# Editing an antibody Fv against a CDI immunity protein

The target was a CDI immunity protein domain-containing protein from Gammaproteobacteria.

Target sequence: MDKIYNELFSQSFPSDEQLVEFALKRHGYCMDNGYYGVTYPDDLDEYEREVEGQCIPEGMLRINYWDGSENESLVSERDYLSALKNYLTRKGNKELARCLTAA

Starting Fv, with VH and VL each numbered sequentially: VH: QVQLVQSGAEVKKPGASVKVSCKGSGYTSTVHINHWVRQAPGQRLEWIGEISSFNGDTKYNQKFKGRVTLTVDISASTAYMELSSLRSEDTAVYYCARFGSPPQNDIWGQGTLVTVSS VL: DVVMTQSPLSLPVTPGEPASISCRSSQSLLDEFGFNDLNWYLQKPGQSPQLLIYGASNRFSGVPDRFSGSGSGTDFTLKISRVEAEDVGVYYCMQDLETPFTFGQGTKVEIK

A model of the two together, with the target as the first chain:
């Protein structure tokens, strides 16, 4: 998981500040035609839920990442926030990382 | 580009309260921590506490806990510090700040002089 | 609370000469990620503090390269390789390892 999160967070978009903002607002994002991204339950519209049958349980989010093929994983929001905080702290982005402790 | 503009100087009597405002401008992300720091004449800088701009969570220096209250008005981009039961030793310049930690800039308000005298 | 101790408290300097300021903490500032949570600020006369060095040794954006920070654990140093007239003011070290964040006493740098 640490390798997966590092790959997800180290893309050229979103920036570290945007990663924190999106996480606090629970606002998903995607890049590279969906190879990387995060989707929260409320990011799914009615068509996606009801017609396409997509489901993300409460307290979970979906990550998309590339490791030589397309991958999709459900992870808890708690674990995602912890991973993002650790990533930012390891980079020395202390004030940004401290914003996430309030979650 | 981002600026922190504080309310004007205050003169208070012992036992009173003061509320200092700190307005952010320059239209950046609303996700940050507002810090409050004071400096009494001839003394070192002293951290008072912090408040999250997103959800209002606070941490206080225990020296001031019980007398200080930090709040935010997210829609107005304004943080507030209220200090009650003022004493003469509370005479100081009070700063609001966003501490620098790349990629975030280091930004301090201009300071607000609070004078407590009988 | 982490106690921060600076020396000297007063530092008269001649322009063009080096200056060195020491900061000691009552406990190690090395965090679990190997980062030293020690910052240096300059407060010029009549101004708010401004950040010079973060993480003990990293120059903040726009800070001239004559400023450098070093040290680890409990002992830290700020150096100015060639002091300029605009460098006068009070220098503070500050720890942000744990709340309450704390500052040193300050070192007043002035032209003699």
């Amino acid at each position: 998981m640490d390798k997966i999160y590092n790959e997800l967070f180290s893309q050229s978009f979103p920036s570290d500040e945007q990663l924190v903002e999106f996480a606090l607002k629970r606002h998903g994002y995607c890049m590279d035609n969906g190879y990387y991204g995060v989707t929260y339950p409320d990011d799914l519209d009615e068509y996606e839920r009801e017609v396409e049958g997509q489901c993300i349980p409460e307290g979970m989010l979906r990550i998309n990442y590339w490791d030589g093929s397309e991958n999709e994983s459900l992870v808890s929001e708690r674990d995602y926030l912890s991973a993002l905080k650790n990533y930012l702290t390891r980079k020395g982005n202390k004030e940004l990382a401290r914003c996430l402790t309030a979650a | 580009q981002v600026q922190l503009v504080q309310s004007g100087a205050e003169v208070k009597k012992p036992g009173a309260s003061v509320k200092v405002s700190c307005k952010g401008s320059g239209y950046t992300s609303t996700v940050h921590i507002n810090h409050w720091v004071r400096q009494a004449p001839g003394q070192r800088l002293e951290w008072i506490g912090e408040i999250s701009s997103f959800n209002g969570d606070t941490k206080y220096n225990q020296k001031f806990k019980g007398r200080v209250t930090l709040t935010v008005d997210i829609s107005a981009s304004t943080a507030y510090m209220e200090l009650s039961s003022l004493r003469s030793e509370d005479t100081a310049v009070y700063y609001c700040a966003r501490f620098g930690s790349p990629p975030q800039n280091d930004i301090w308000g201009q300071g607000t002089l609070v004078t407590v005298s009988s | 609370d982490v106690v921060m101790t600076q020396s000297p408290l007063s530092l008269p300097v001649t322009p063009g000469e080096p200056a060195s300021i020491s900061c000691r903490s009552s406990q190690s500032l090395l965090d679990e990620f190997g980062f030293n949570d020690l910052n240096w600020y300059l407060q010029k006369p009549g101004q708010s503090p401004q950040l010079l060095i973060y993480g003990a040794s990293n120059r903040f954006s726009g800070v001239p390269d004559r400023f450098s920070g070093s040290g680890s654990g409990t002992d830290f140093t700020l150096k100015i390789s060639r002091v300029e007239a605009e460098d006068v003011g009070v220098y503070y070290c500050m720890q942000d390892l744990e709340t309450p964040f704390t500052f040193g006493q300050g070192t007043k740098v002035e032209i003699k």

All structures and binding outcomes described here were computed, and none was measured.

Step 1. VH S52L made predicted binding stronger. In CDR-H2, Ser52 had made no lasting contact, whereas leucine lay against target Cys99 and Ala102. The added nonpolar contact probably explained the gain, although VH Gln104 stopped packing against target Leu96. This variant became the parent sequence.

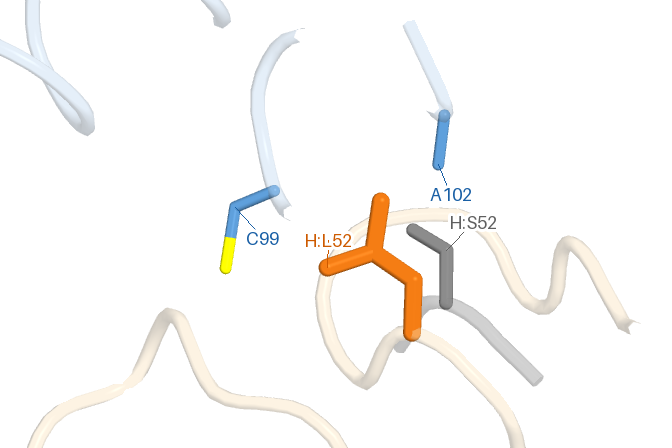
VH S52L near target Cys99 and Ala102, with the old side chain gray, the new one orange and target residues blue. Here and below, any dashes link polar atoms that lie close in one sampled model; the description keeps to bonds found in a majority of the models.

Step 2. VH I33L left predicted affinity about the same. Both isomers at this CDR-H1 position rested against target Arg98 and Cys99, suggesting that either shape fitted. Elsewhere, VL Asp96 lost its salt bridge to target Lys94. The edit was not kept.

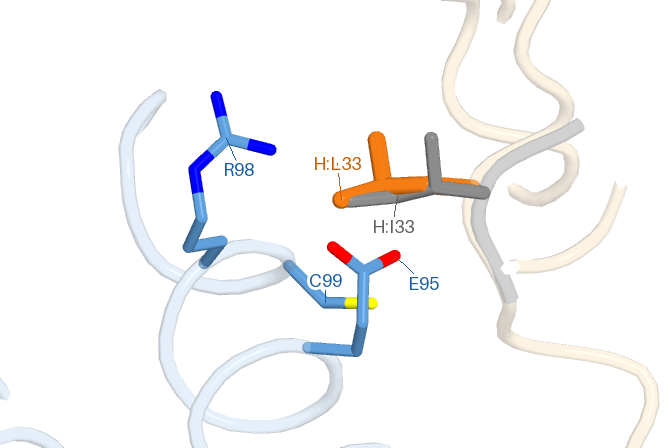
VH I33L beside target Glu95, Arg98 and Cys99.

Step 3. The predicted effect of VH L52V + VH P103S + VL D96E was neutral. The shorter VH Val52 reached target Cys99 but not Ala102, while VH Ser103 gained hydrogen bonds to target Asn93. VL Glu96 gave up the salt bridge to target Lys94 and sat near the like charge of target Glu95. Gains and losses may have cancelled, and the parent sequence stayed.

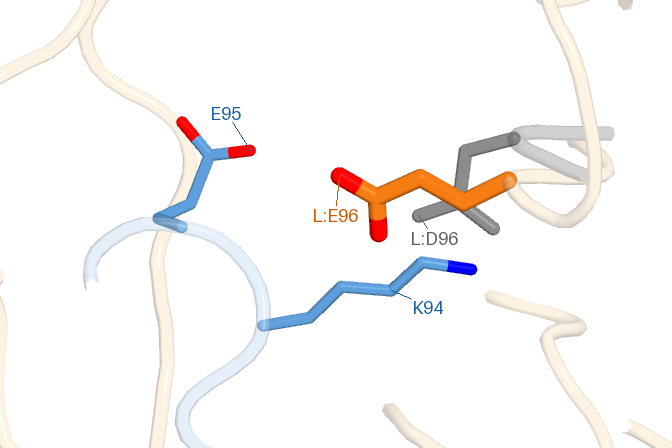
VL D96E with target Lys94 and Glu95.

Step 4. With VH P102K, predicted binding was essentially unchanged. The CDR-H3 proline had only grazed target Gly92 and Asn93, and lysine brushed those two and target Lys91 just as lightly. Neither side chain seemed to contribute much, and proline remained.

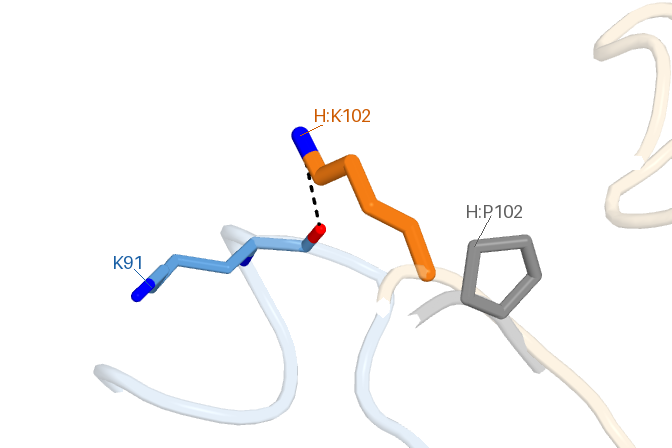
VH P102K near target Lys91.

Step 5. VH D57A was expected neither to help nor to hurt. Aspartate in CDR-H2 had leaned on target Ala102, which the smaller alanine hardly reached. That contact apparently mattered little, and the parent sequence was retained.

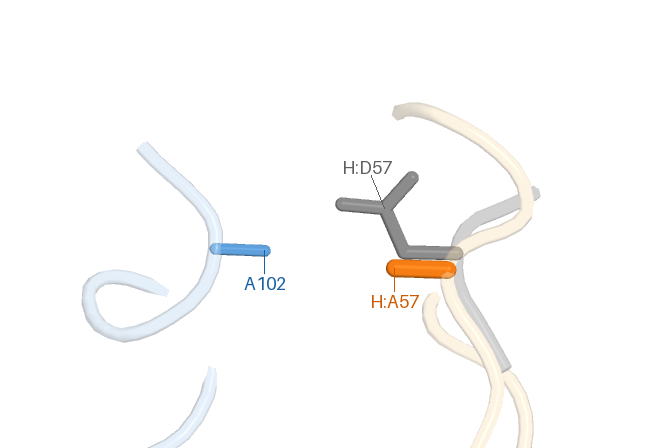
VH D57A beside target Ala102.

Step 6. For VH I33R + VH H35F + VH Q104K, predicted binding was far weaker. No reliable bound structure emerged, so only the old contacts offered clues. VH Ile33 had sat against target Arg98 and Cys99, where another arginine might be repelled. VH His35 and Gln104 had formed hydrogen bonds to target Glu95 and Glu17, respectively, and phenylalanine could not replace the first. No single edit could be blamed, and all were dropped.

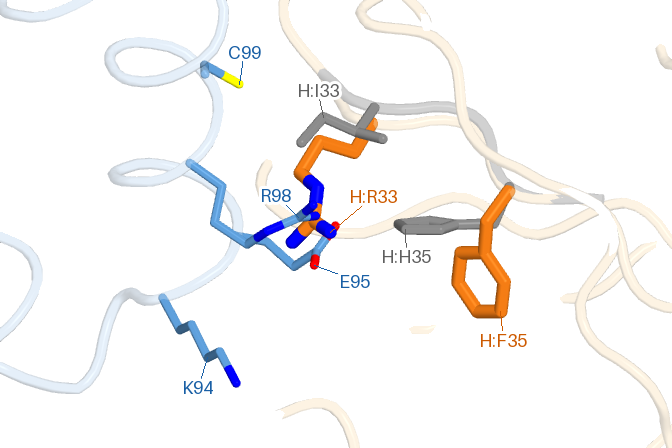
VH I33R + VH H35F laid onto the parent sequence's pose, with target Lys94, Glu95, Arg98 and Cys99.

Step 7. VH I33L + VH F54L + VL E32D + VL F35Q gave higher predicted affinity. VH Leu33 preserved the contacts with target Arg98 and Cys99, and VH Leu54 those with target Leu24 and Lys25. VL position 32 made no stable contact before or after, and VL Gln35 lost phenylalanine's packing against target Arg90 and Gly92. Other contacts came and went without clearly explaining the gain. All four edits entered the parent sequence.

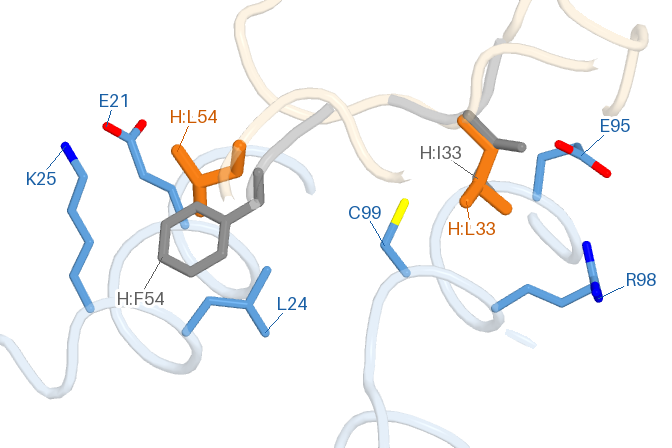
VH I33L + VH F54L with target residues including Leu24, Lys25, Arg98 and Cys99.

Step 8. VH S29K + VH D57T + VH F99N + VH P102T had a strongly negative predicted effect. VH Lys29 gained packing against target Glu17, and VH Thr57 against target Ala102 and Ala103, while VH Thr102 had no regular partner. In CDR-H3, Asn99 scarcely reached target Glu95, which the phenylalanine ring had covered, and VH Ser101 lost its hold on the same residue. Loosening around Glu95 was a plausible cause, and the set was discarded.

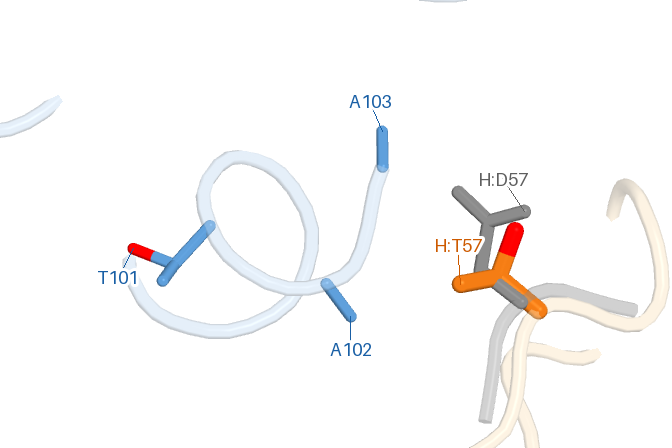
VH D57T with target Thr101, Ala102 and Ala103.

Step 9. After VH S29N + VH F99N + VL F33Y, predicted affinity was lower. VH Asn29 settled against target Glu17, and VL Tyr33 added a hydrogen bond to target Asn86 but lost contact with target Arg90. VH Asn99 again made only glancing contact with target Glu95. The repeat suggested that the ring at VH 99 mattered, without isolating its effect. None of these edits was kept.

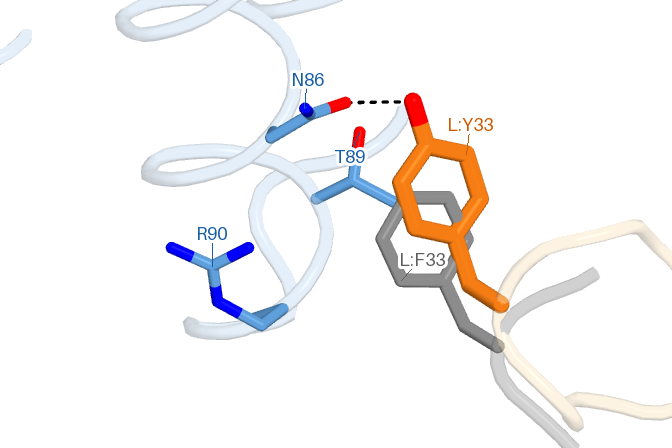
VL F33Y beside target Asn86, Thr89 and Arg90.

Step 10. VH L33P + VH D57A + VH Q104L was expected to hurt considerably. VH Pro33 held target Cys99 but lost Arg98, VH Ala57 lost a faint contact with target Thr101, and VH Leu104 packed against target Glu17 and Leu96. Elsewhere, VH Glu50 came near the like-charged target Glu95, and the salt bridge from VL Asp96 to target Lys94 broke. Proline's constrained backbone may have disturbed the fit, though it was not tested alone. The parent sequence stood.

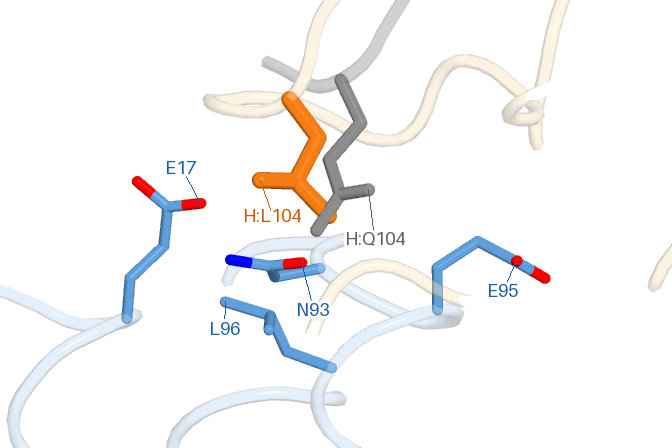
VH Q104L among target Glu17, Asn93, Glu95 and Leu96.

Step 11. With VH L33V + VH H35Y + VH F99N + VL F33N, predicted affinity was much lower, and the complex could not be modelled with confidence. The edits replaced two partners of target Glu95, VH His35 and Phe99. They also shortened VH Leu33 beside target Arg98 and removed the VL ring lying across target Asn86, Thr89 and Arg90. Disturbing so much at once probably cost too much, and the variant was set aside.

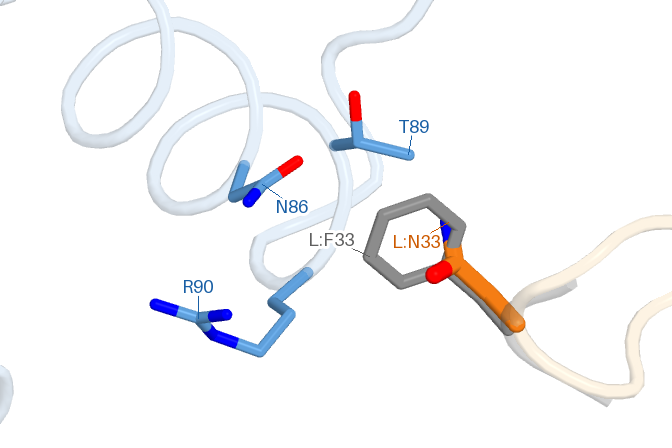
VL F33N laid onto the parent sequence's pose, with target Asn86, Thr89 and Arg90.

Step 12. VH L33K alone made predicted binding much weaker. Lysine still touched target Cys99 but no longer Arg98, which also lost its salt bridge with VH Glu50. VH Phe99 came away from target Glu95 as well. A positive charge beside target Arg98 likely disrupted a site suited to nonpolar packing, so leucine stayed.

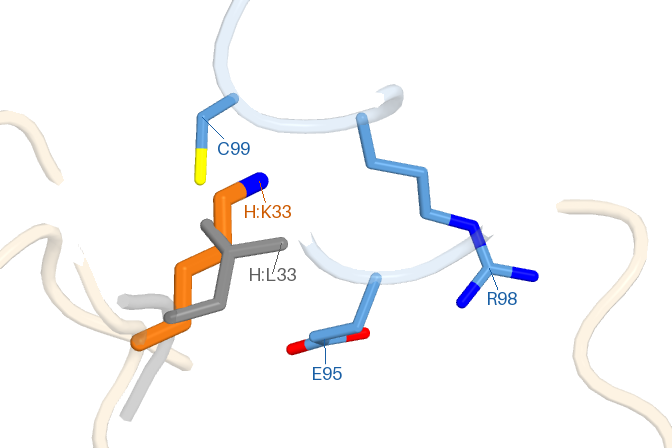
VH L33K with target Glu95, Arg98 and Cys99.

Step 13. VH T30L + VH S101T + VH P103L + VL D37N made little difference to predicted affinity. VH position 30 still only skimmed target Glu21. VH Thr101 stayed against target Glu95 but lost serine's hydrogen bonds to the target backbone, and VL Asn37 held target Lys94 by a hydrogen bond instead of a salt bridge. New contacts, including VH Leu103 against target Lys91, may have compensated. The edits were not carried forward.

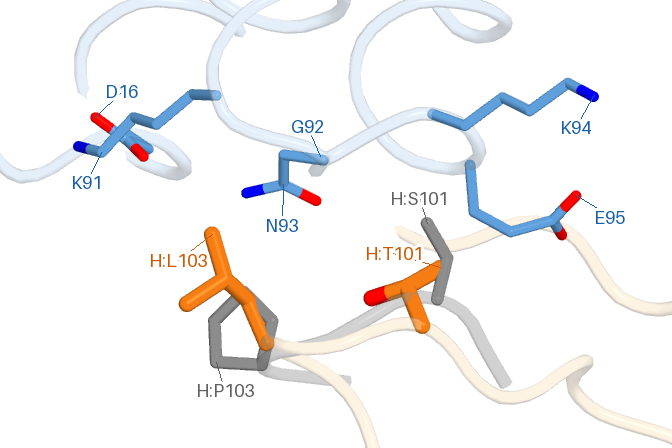
VH S101T + VH P103L with target Asp16 and Lys91 through Glu95.

Step 14. For VH G100L + VL D96Y + VL T99D, the predicted effect was positive. In CDR-L3, Asp99 turned a marginal contact with target Arg98 into a salt bridge, while Tyr96 traded a salt bridge with target Lys94 for packing against it. VH Leu100 lightly touched target Glu95, where glycine had had no stable contact. Pairing arginine's charge and covering lysine's hydrocarbon stem could both have helped, but their shares were not separated. All three edits joined the parent sequence.

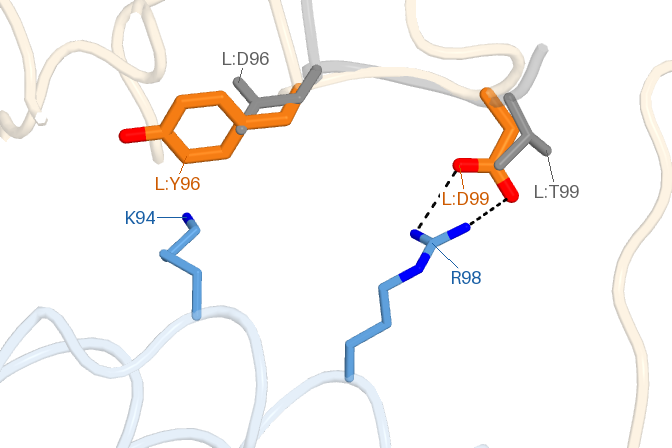
VL D96Y + VL T99D beside target Lys94 and Arg98.

Step 15. VH D57A, made on the updated parent sequence, left predicted binding about level. Aspartate had no persistent contact here, and alanine rested against target Ala102. As in step 5, this contact seemed to count for little, and the edit was not adopted.

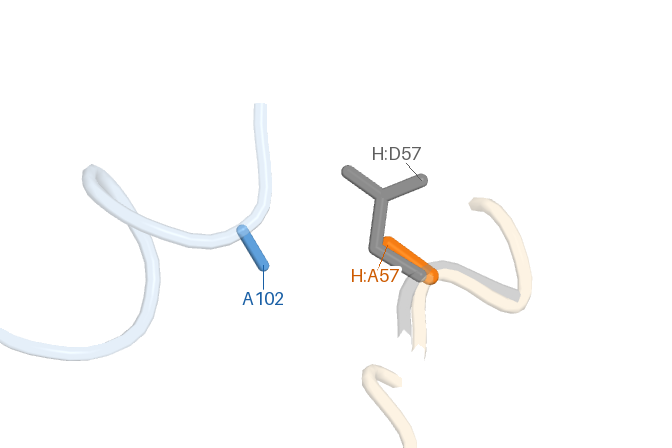
VH D57A near target Ala102.

The best design came from step 14, with far stronger predicted binding than the start and a confidently modelled interface. It carried VH I33L + S52L + F54L + G100L and VL E32D + F35Q + D96Y + T99D.

Final sequence: VH: QVQLVQSGAEVKKPGASVKVSCKGSGYTSTVHLNHWVRQAPGQRLEWIGEILSLNGDTKYNQKFKGRVTLTVDISASTAYMELSSLRSEDTAVYYCARFLSPPQNDIWGQGTLVTVSS VL: DVVMTQSPLSLPVTPGEPASISCRSSQSLLDDFGQNDLNWYLQKPGQSPQLLIYGASNRFSGVPDRFSGSGSGTDFTLKISRVEAEDVGVYYCMQYLEDPFTFGQGTKVEIK

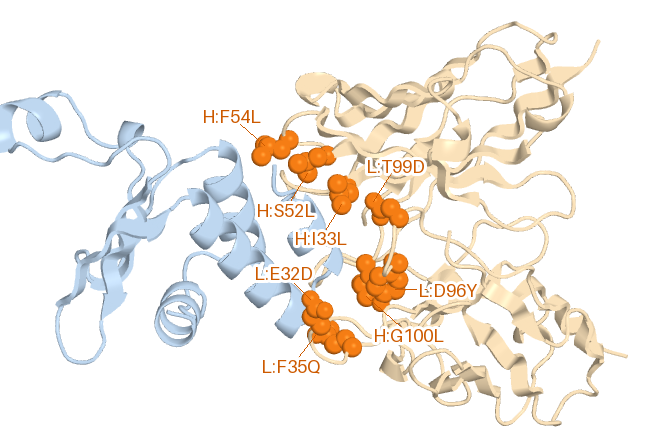
The final complex, with the target pale blue, the binder pale orange and side chains that differ from the start as orange spheres.

The predictions favored a binder built around the target's helical Lys94, Glu95, Arg98 and Cys99. The two basic residues suited acidic partners alongside aromatic packing: VL Asp31, Asp37 and Tyr96 for Lys94, and VH Glu50 with VL Asp99 and Phe101 for Arg98. Target Glu95 took a hydrogen bond from VH His35 and packing from the ring of VH Phe99. Aliphatic side chains at VH 33 and 52 covered target Cys99, and leucine at 52 was the only gain traced to a single edit. Farther out, VH Leu54 supplied nonpolar contact with target Leu24 and Lys25, as VL Phe33 did with target Asn86, Thr89 and Arg90.

The clearest thing to avoid was a positive charge at VH 33. The predictions also disfavored proline there, phenylalanine or tyrosine at VH 35, and asparagine at VH 99, although those appeared only in combination with other edits.